User: The target is the C-deglycosylation enzyme beta subunit from Pseudomonadota.

Target sequence: MMDNKMIVEGSLQSVDGGFSFLGRLPYYRGLGLSMIEDIQVTVDGELQPREAVRFSVRGKTYTLDEMETVYDNRWNFGEKAQIIVLNGGLSAGNHTITFAVRNRVSYLPFVPTTKDTKELALAA

Starting nanobody binder, numbered sequentially along the chain: QLQLVESGGGLVQAGGSMRLSCAASGSHQYTIMGWHRQAPGKQRELVAAIYLMEIYYDDSVKGRFTISRDNTKNTVYLQMNSLKVEDTAVYYCARIELDDKDEPYWGQGTQVTVSS

Modelled complex:
Amino acid sequence: MMDNKMIVEGSLQSVDGGFSFLGRLPYYRGLGLSMIEDIQVTVDGELQPREAVRFSVRGKTYTLDEMETVYDNRWNFGEKAQIIVLNGGLSAGNHTITFAVRNRVSYLPFVPTTKDTKELALAA
Amino acid sequence: QLQLVESGGGLVQAGGSMRLSCAASGSHQYTIMGWHRQAPGKQRELVAAIYLMEIYYDDSVKGRFTISRDNTKNTVYLQMNSLKVEDTAVYYCARIELDDKDEPYWGQGTQVTVSS
Repeated sequence: MMDNKMIVEGSLQSVDGGFSFLGRLPYYRGLGLSMIEDIQVTVDGELQPREAVRFSVRGKTYTLDEMETVYDNRWNFGEKAQIIVLNGGLSAGNHTITFAVRNRVSYLPFVPTTKDTKELALAA
Repeated sequence: QLQLVESGGGLVQAGGSMRLSCAASGSHQYTIMGWHRQAPGKQRELVAAIYLMEIYYDDSVKGRFTISRDNTKNTVYLQMNSLKVEDTAVYYCARIELDDKDEPYWGQGTQVTVSS
């Protein structure tokens, strides 16, 4: 199932001010960035602040608030986007990461959400 | 071109069970599929939806209806148990799009009539 393939295996890495991993969107034709309501990252059971999350695709990086008005860029089906969390970083070793993407669809009575959970190793 | 064909509707006694099927002419694995219903004189309402492993039910059918899908047959099912007269409606299969600019793609509908 694509749910269990949203997080790219082996992609956890340190970045300045935090960590990142690579993610995929399991929607058959991709999605304009303005249609993403929220991206939620949970690390070892702790939900990360929305304000700490950054989304990066094809050389462009956004806060989640910035994405709400990005009408000229997309997350293509199967494309690996960098999901950045500026939380100060993670210790080396294994971490349990849950990655959820919530989609903005105004005519539905619910928020379509996909999620994946994996244990990923961060090298020392 | 997508085609959605509903089947399995008909007449059933209150308290009974019925299973609806929706065959799609193409893969629906990475799509959102839903069942809507429309009773005479009422607006079409979403009853259940499935997106990968995520499932939604309207409160009026929770615990009684079950949506499922078989990706190898490109088919979505609605199992309806403990049927009530209030469940009488035309049931429509739909492909729901994540983009607000796109309308759902509707099937032709199948009548479900629940008699007391």

All structures and outcomes here are computed predictions, not laboratory measurements.

Is the variant with binder Tyr30 to Arg and Ile32 to Asp predicted to bind less well than the start?

Model: Yes, far less well. In the starting binder's CDR1, Tyr30 rests against target Met2, Pro26, Tyr27, Tyr28 and Phe77, with a backbone hydrogen bond to Tyr28, while Ile32 touches target Pro112. The variant has no reliable modelled placement. Charges probably suit these largely nonpolar surfaces poorly, though neither substitution can be singled out.

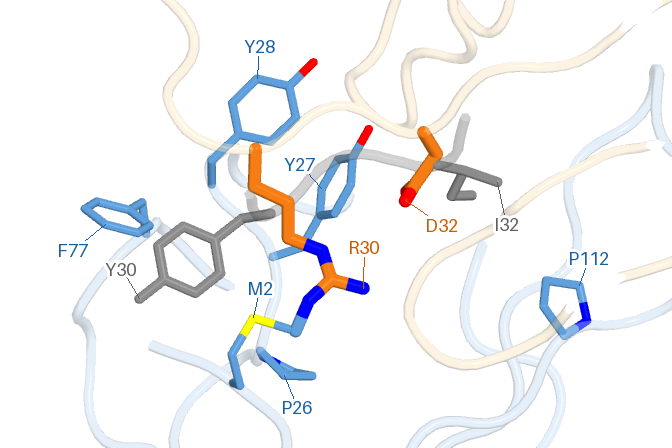
Binder Tyr30 to Arg and Ile32 to Asp, with old side chains gray, new ones orange and target residues, including Tyr28 and Pro112, blue. Each close-up shows one of several predicted models, with close polar atoms joined by dashes; the text counts only contacts that most of the models share.

User: Say whether binder Glu97 to Asp with Asp102 to His raises predicted binding.

Model: It doesn't; it lowers it sharply. In CDR3, Glu97 hydrogen-bonds to target Tyr27 and Tyr28, and binder Asp102 forms a salt bridge with target Arg29. Shortening one acid and removing the other could disrupt both links, but the variant's position is too uncertain to tell.

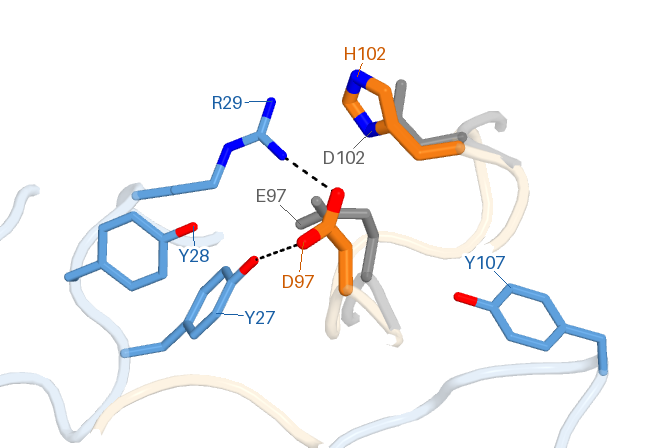
Binder Glu97 to Asp and Asp102 to His, with target Tyr27, Tyr28, Arg29 and Tyr107.

User: Is predicted binding lost with binder Leu98 to His and Asp99 to Glu?

Model: Yes, it declines steeply, and no dependable complex emerges. Binder Leu98 nestles among target Tyr27, Asn103, Val105 and Pro112, whereas binder Asp99 only grazes the target. Putting a polar ring in the leucine's place seems the likelier cause, although the pair leaves that open.

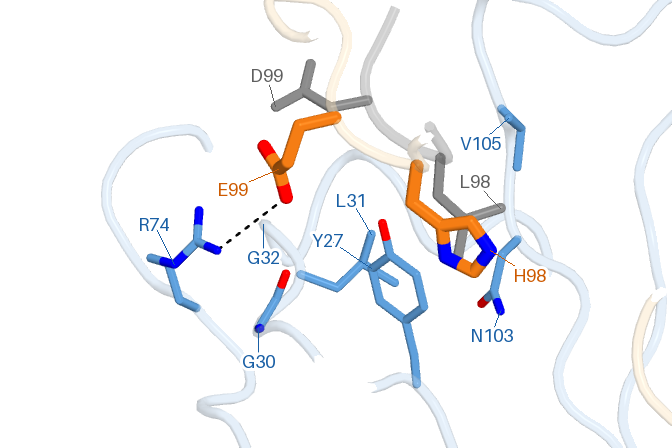
Binder Leu98 to His and Asp99 to Glu, with target Tyr27, Asn103 and Val105.

User: If Tyr30 to Ile went into the binder, would the modelled complex be more or less stable?

Model: Less stable. Isoleucine keeps only the contact with target Met2, losing Pro26, Tyr27, Tyr28 and Phe77 along with the backbone hydrogen bond. Being hydrophobic appears insufficient here: the broad aromatic ring probably spans a surface that a short, branched side chain cannot.

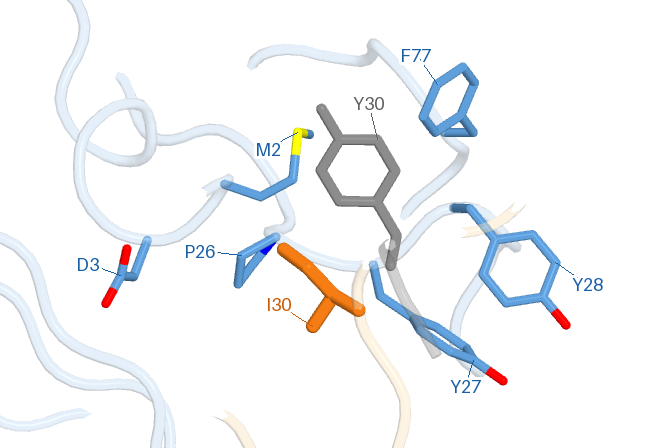
Binder Tyr30 to Ile, with target Met2, Pro26, Tyr27, Tyr28 and Phe77.

User: I only have budget for variants expected to improve binding. Does binder Ile32 to Ser with Asp99 to Arg qualify?

Model: It doesn't; predicted binding goes far down, so the start remains the current lead. With no trustworthy placement, the reasons are tentative. Serine offers less nonpolar surface to target Pro112, and the new arginine may be repelled by target Arg29.

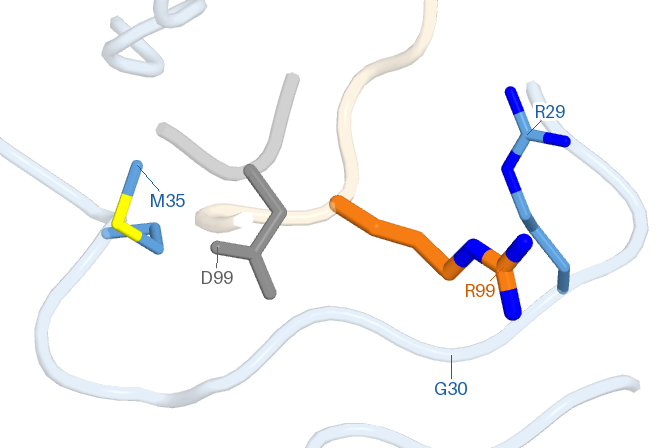
Binder Asp99 to Arg, with target Arg29, Gly30 and Met35.

User: Is the binder Glu54 to Gln variant predicted to bind less well than the current lead?

Model: No, it is predicted to bind better, and it becomes the current lead. In CDR2, Glu54 simply leans on target Thr113. Glutamine touches target Phe110 and hydrogen-bonds to the backbone of Val111 and Thr113, plausibly because its amide can donate hydrogen bonds, which a carboxylate cannot. Binder Tyr51 also gains contacts with target Pro112 and Thr113 and a hydrogen bond to Thr114, though binder Tyr30 gives up some packing and its backbone bond.

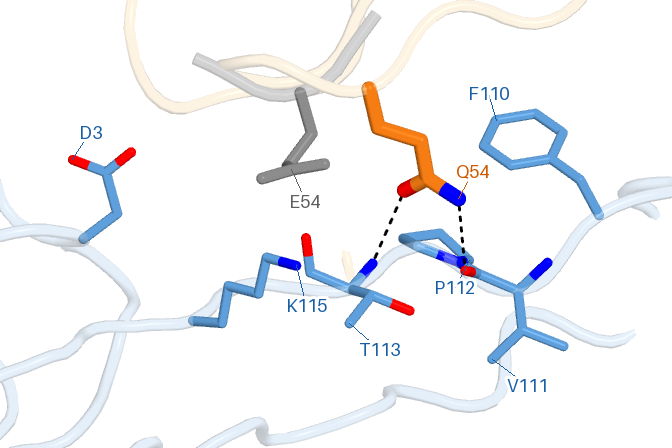
Binder Glu54 to Gln, with target Phe110, Val111, Pro112 and Thr113.

User: Say whether binder Tyr56 to Arg with Asp102 to His raises computed binding.

Model: It doesn't; it lowers it greatly. Binder Tyr56 lies against target Pro109 and Phe110, and arginine retains only Phe110. Binder His102 still hydrogen-bonds to target Arg29, but the salt bridge is gone, and binder Gln54 loses its bond to target Val111. A new salt bridge from binder Asp99 to target Arg74 apparently cannot compensate. Either substitution could be responsible.

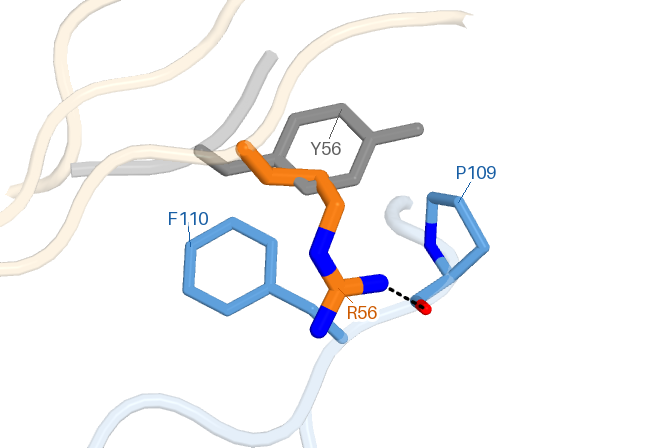
Binder Tyr56 to Arg, with target Pro109 and Phe110.

User: Is binding expected to be lost with binder Ile32 to Pro?

Model: No, predicted binding is about preserved, and the current lead keeps Ile32. Proline maintains the contact with target Pro112 and adds Leu108, while binder Leu46 loses touch with target Phe110. A compact nonpolar ring seems an adequate replacement on this hydrophobic patch.

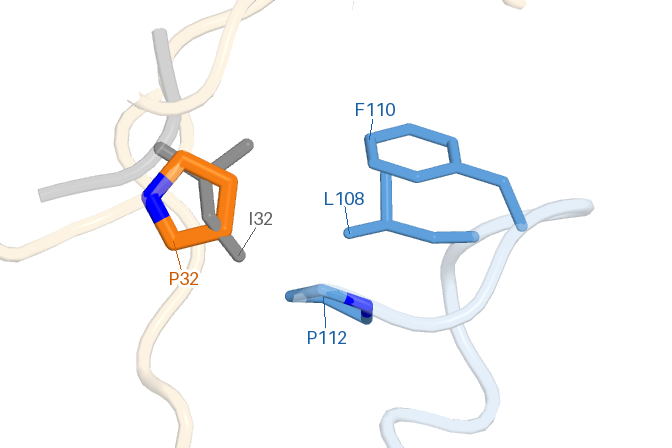
Binder Ile32 to Pro, with target Leu108, Phe110 and Pro112.

User: With Ile32 to Val and Arg95 to Lys in the binder, would the modelled complex be more or less stable?

Model: About equally stable, so neither is adopted. Valine touches target Leu108 as well as Pro112, while lysine loses the arginine's hydrogen bond to target Tyr28 and finds no lasting partner. Both substitutions may be neutral, or a gain may cancel a loss.

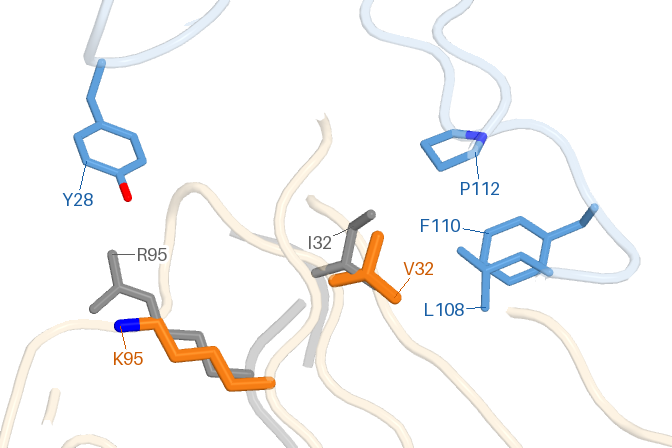
Binder Ile32 to Val and Arg95 to Lys, with target Tyr28, Leu108, Phe110 and Pro112.

User: My budget covers only predicted improvements. Does binder Ile32 to Val with Met53 to Glu qualify?

Model: It qualifies; predicted binding goes up, and both join Gln54 in the current lead. Valine meets target Leu108, Phe110 and Pro112, where isoleucine meets only Pro112. Binder Met53 merely brushes target Asp3, and glutamate makes no persistent contact. The valine's fit may help, but it brings no net gain alongside Lys95, so Glu53 may contribute in a way the contacts don't reveal.

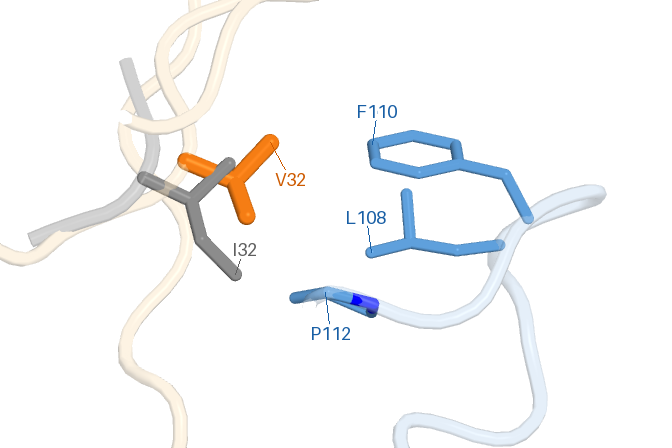
Binder Ile32 to Val, with target Leu108, Phe110 and Pro112.

User: Is the variant with binder Glu97 to Asp and Asp102 to Lys expected to bind less well than the current lead?

Model: Yes, less well. Binder Glu97 now forms a salt bridge with target Arg29 besides bonding to Tyr27 and Tyr28. The shorter aspartate keeps the tyrosine bonds but loses the bridge. At binder position 102, an aspartate that skims target Tyr107 gives way to a positive charge near Arg29. Both changes plausibly worsen the charge match with that arginine.

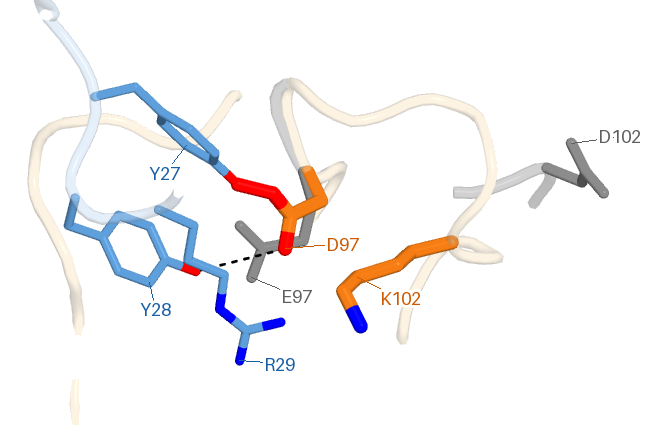
Binder Glu97 to Asp and Asp102 to Lys, with target Tyr27, Tyr28 and Arg29.

User: Say whether binder Asp99 to Leu with Asp100 to Trp raises predicted binding.

Model: It doesn't; it lowers it severely. Binder Asp99 has a salt bridge to target Arg29 in the current lead, which leucine trades for packing against Tyr27, Arg29 and Leu31. Binder Asp100 hardly reaches target Met35, and tryptophan settles against Arg29. The added nonpolar contact seems a poor exchange for two acids near a positive charge.

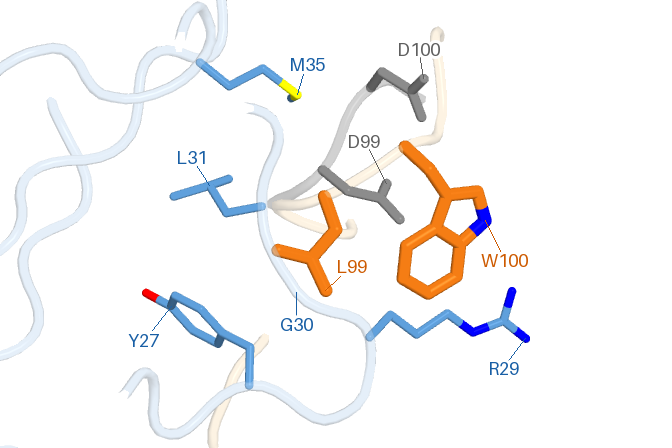
Binder Asp99 to Leu and Asp100 to Trp, with target Tyr27, Arg29, Leu31 and Met35.

User: Is modelled binding lost with binder Val32 to Pro and Leu98 to Gln?

Model: Yes, it declines drastically, and the binder cannot be placed with confidence. Proline at position 32 is tolerated in an earlier lead, so suspicion falls on glutamine. Binder Leu98 sits against target Tyr27, Asn103 and Pro112, and both polar replacements accompany large losses, suggesting that this site prefers a hydrophobic side chain.

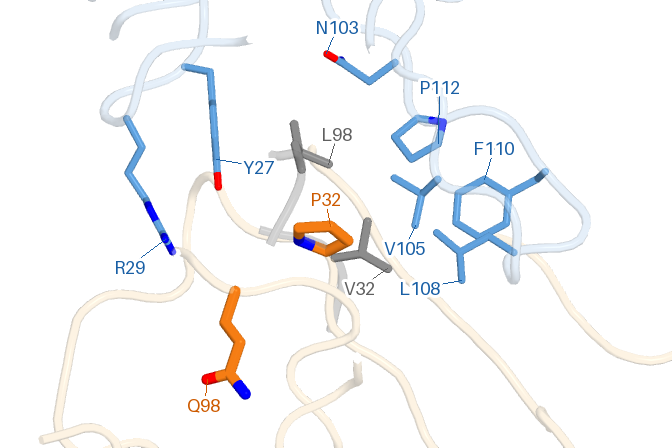
Binder Val32 to Pro and Leu98 to Gln, overlaid on the earlier design's pose, with target Tyr27, Asn103, Phe110 and Pro112.

User: If Val32 to Glu and Arg95 to Val went into the binder, would the predicted complex be more or less stable?

Model: Far less stable, with no reliable bound arrangement. Glutamate would bring a charge to the hydrophobic patch of target Leu108, Phe110 and Pro112, and valine cannot reproduce the arginine's hydrogen bond to target Tyr28. This pair alone doesn't separate the two effects.

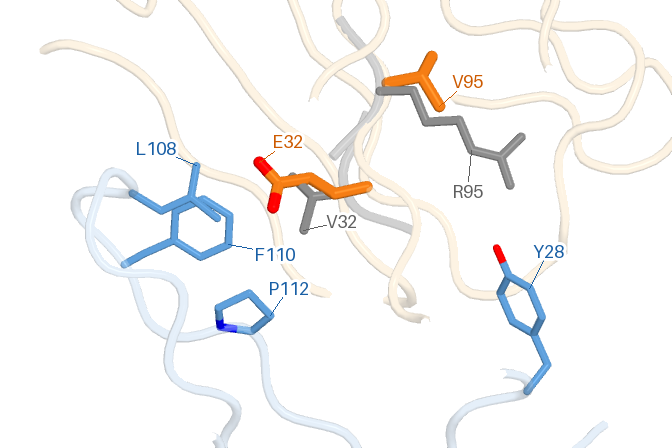
Binder Val32 to Glu and Arg95 to Val, overlaid on the earlier design's pose, with target Tyr28, Leu108, Phe110 and Pro112.

User: I can only fund variants with better predicted binding. Does binder Arg95 to Val with Lys101 to Pro qualify?

Model: It qualifies; predicted binding goes up, and both enter the current lead. Binder Lys101 only glances off target Arg29, whereas proline fits against Met35 and Val105, with its backbone hydrogen-bonded to Tyr107. It may also stiffen CDR3 and relieve charge repulsion. Binder Asp99 gains a bond to the backbone of target Arg29.

Binder Val95 has no stable target contact, and the hydrogen bonds from binder positions 95 and 97 to the target's tyrosines disappear. Neither substitution can take sole credit, but valine is evidently tolerable here, which points to Glu32 as the previous variant's likely problem.

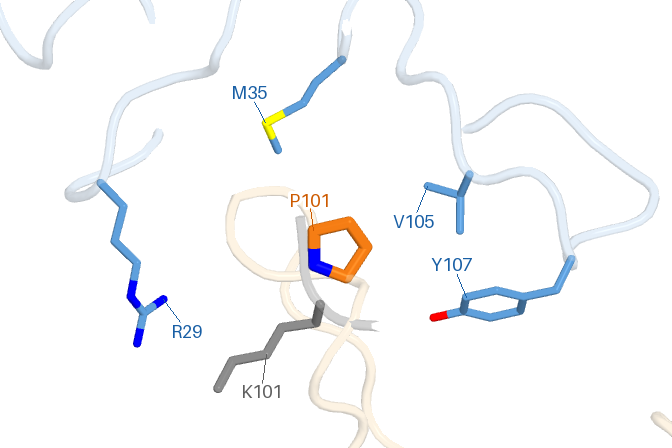
Binder Lys101 to Pro, with target Arg29, Met35, Val105 and Tyr107.

User: Is the variant with binder Val32 to Trp and Asp99 to Thr predicted to bind less well than the current lead?

Model: Yes, far less well, and its position on the target is unresolved. Tryptophan may be too bulky where valine meets target Phe110 and Pro112. Binder Asp99 bonds to the backbone of target Tyr28 and Arg29 and pairs with Arg29's charge, a network that neutral threonine is unlikely to sustain. Either change could account for the drop.

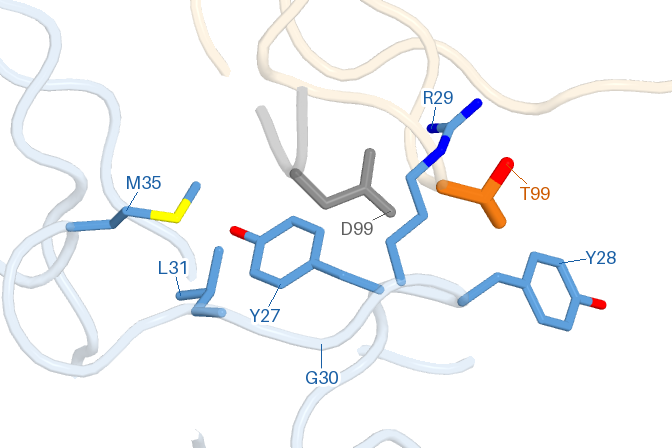
Binder Asp99 to Thr, overlaid on the earlier design's pose, with target Tyr27, Tyr28 and Arg29.

User: Which design ranks highest overall, and what does this target want from a binder?

Model: The best carries Ile32 to Val, Met53 to Glu, Glu54 to Gln, Arg95 to Val and Lys101 to Pro. It is predicted to bind far better than the start, with a confidently modelled interface.

Its sequence: QLQLVESGGGLVQAGGSMRLSCAASGSHQYTVMGWHRQAPGKQRELVAAIYLEQIYYDDSVKGRFTISRDNTKNTVYLQMNSLKVEDTAVYYCAVIELDDPDEPYWGQGTQVTVSS

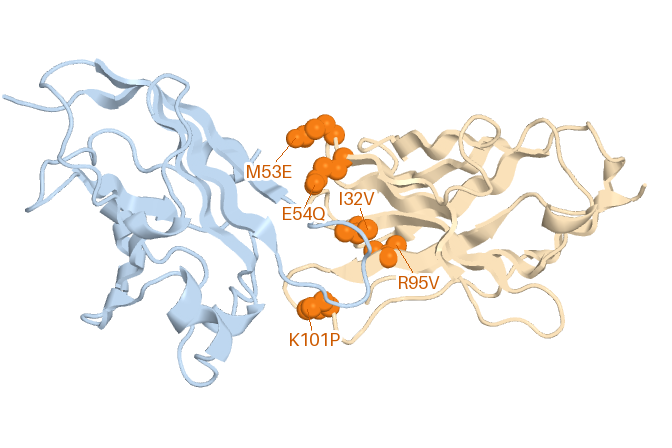
The whole final complex, with the target pale blue, the binder pale orange and side chains that differ from the start as orange spheres.

Along the target's loop from Tyr107 to Pro112, the predictions favor nonpolar contact, supplied by binder Val32, Leu46, Ala49, Tyr56 and Ile96, with a compact side chain at position 32. Beside it, they favor an amide at binder position 54 for the backbone of target Val111 and Thr113. Around target Tyr27, they favor the binder's aromatic Tyr30 and hydrophobic Leu98, with binder Tyr51 hydrogen-bonding to target Tyr27 and Thr114. Facing target Arg29, they favor an acidic CDR3, in which Glu97 and Asp99 form salt bridges and Pro101, introduced together with Val95, reaches target Met35 and Val105.

The predictions disfavor replacing binder Tyr30 with isoleucine. On the less direct evidence of paired substitutions, they also disfavor charged, polar or very bulky residues at binder position 32, polar ones at 98, arginine at 30 or 56, a shorter acid at 97, loss of the acid at 99, and added positive charge near target Arg29.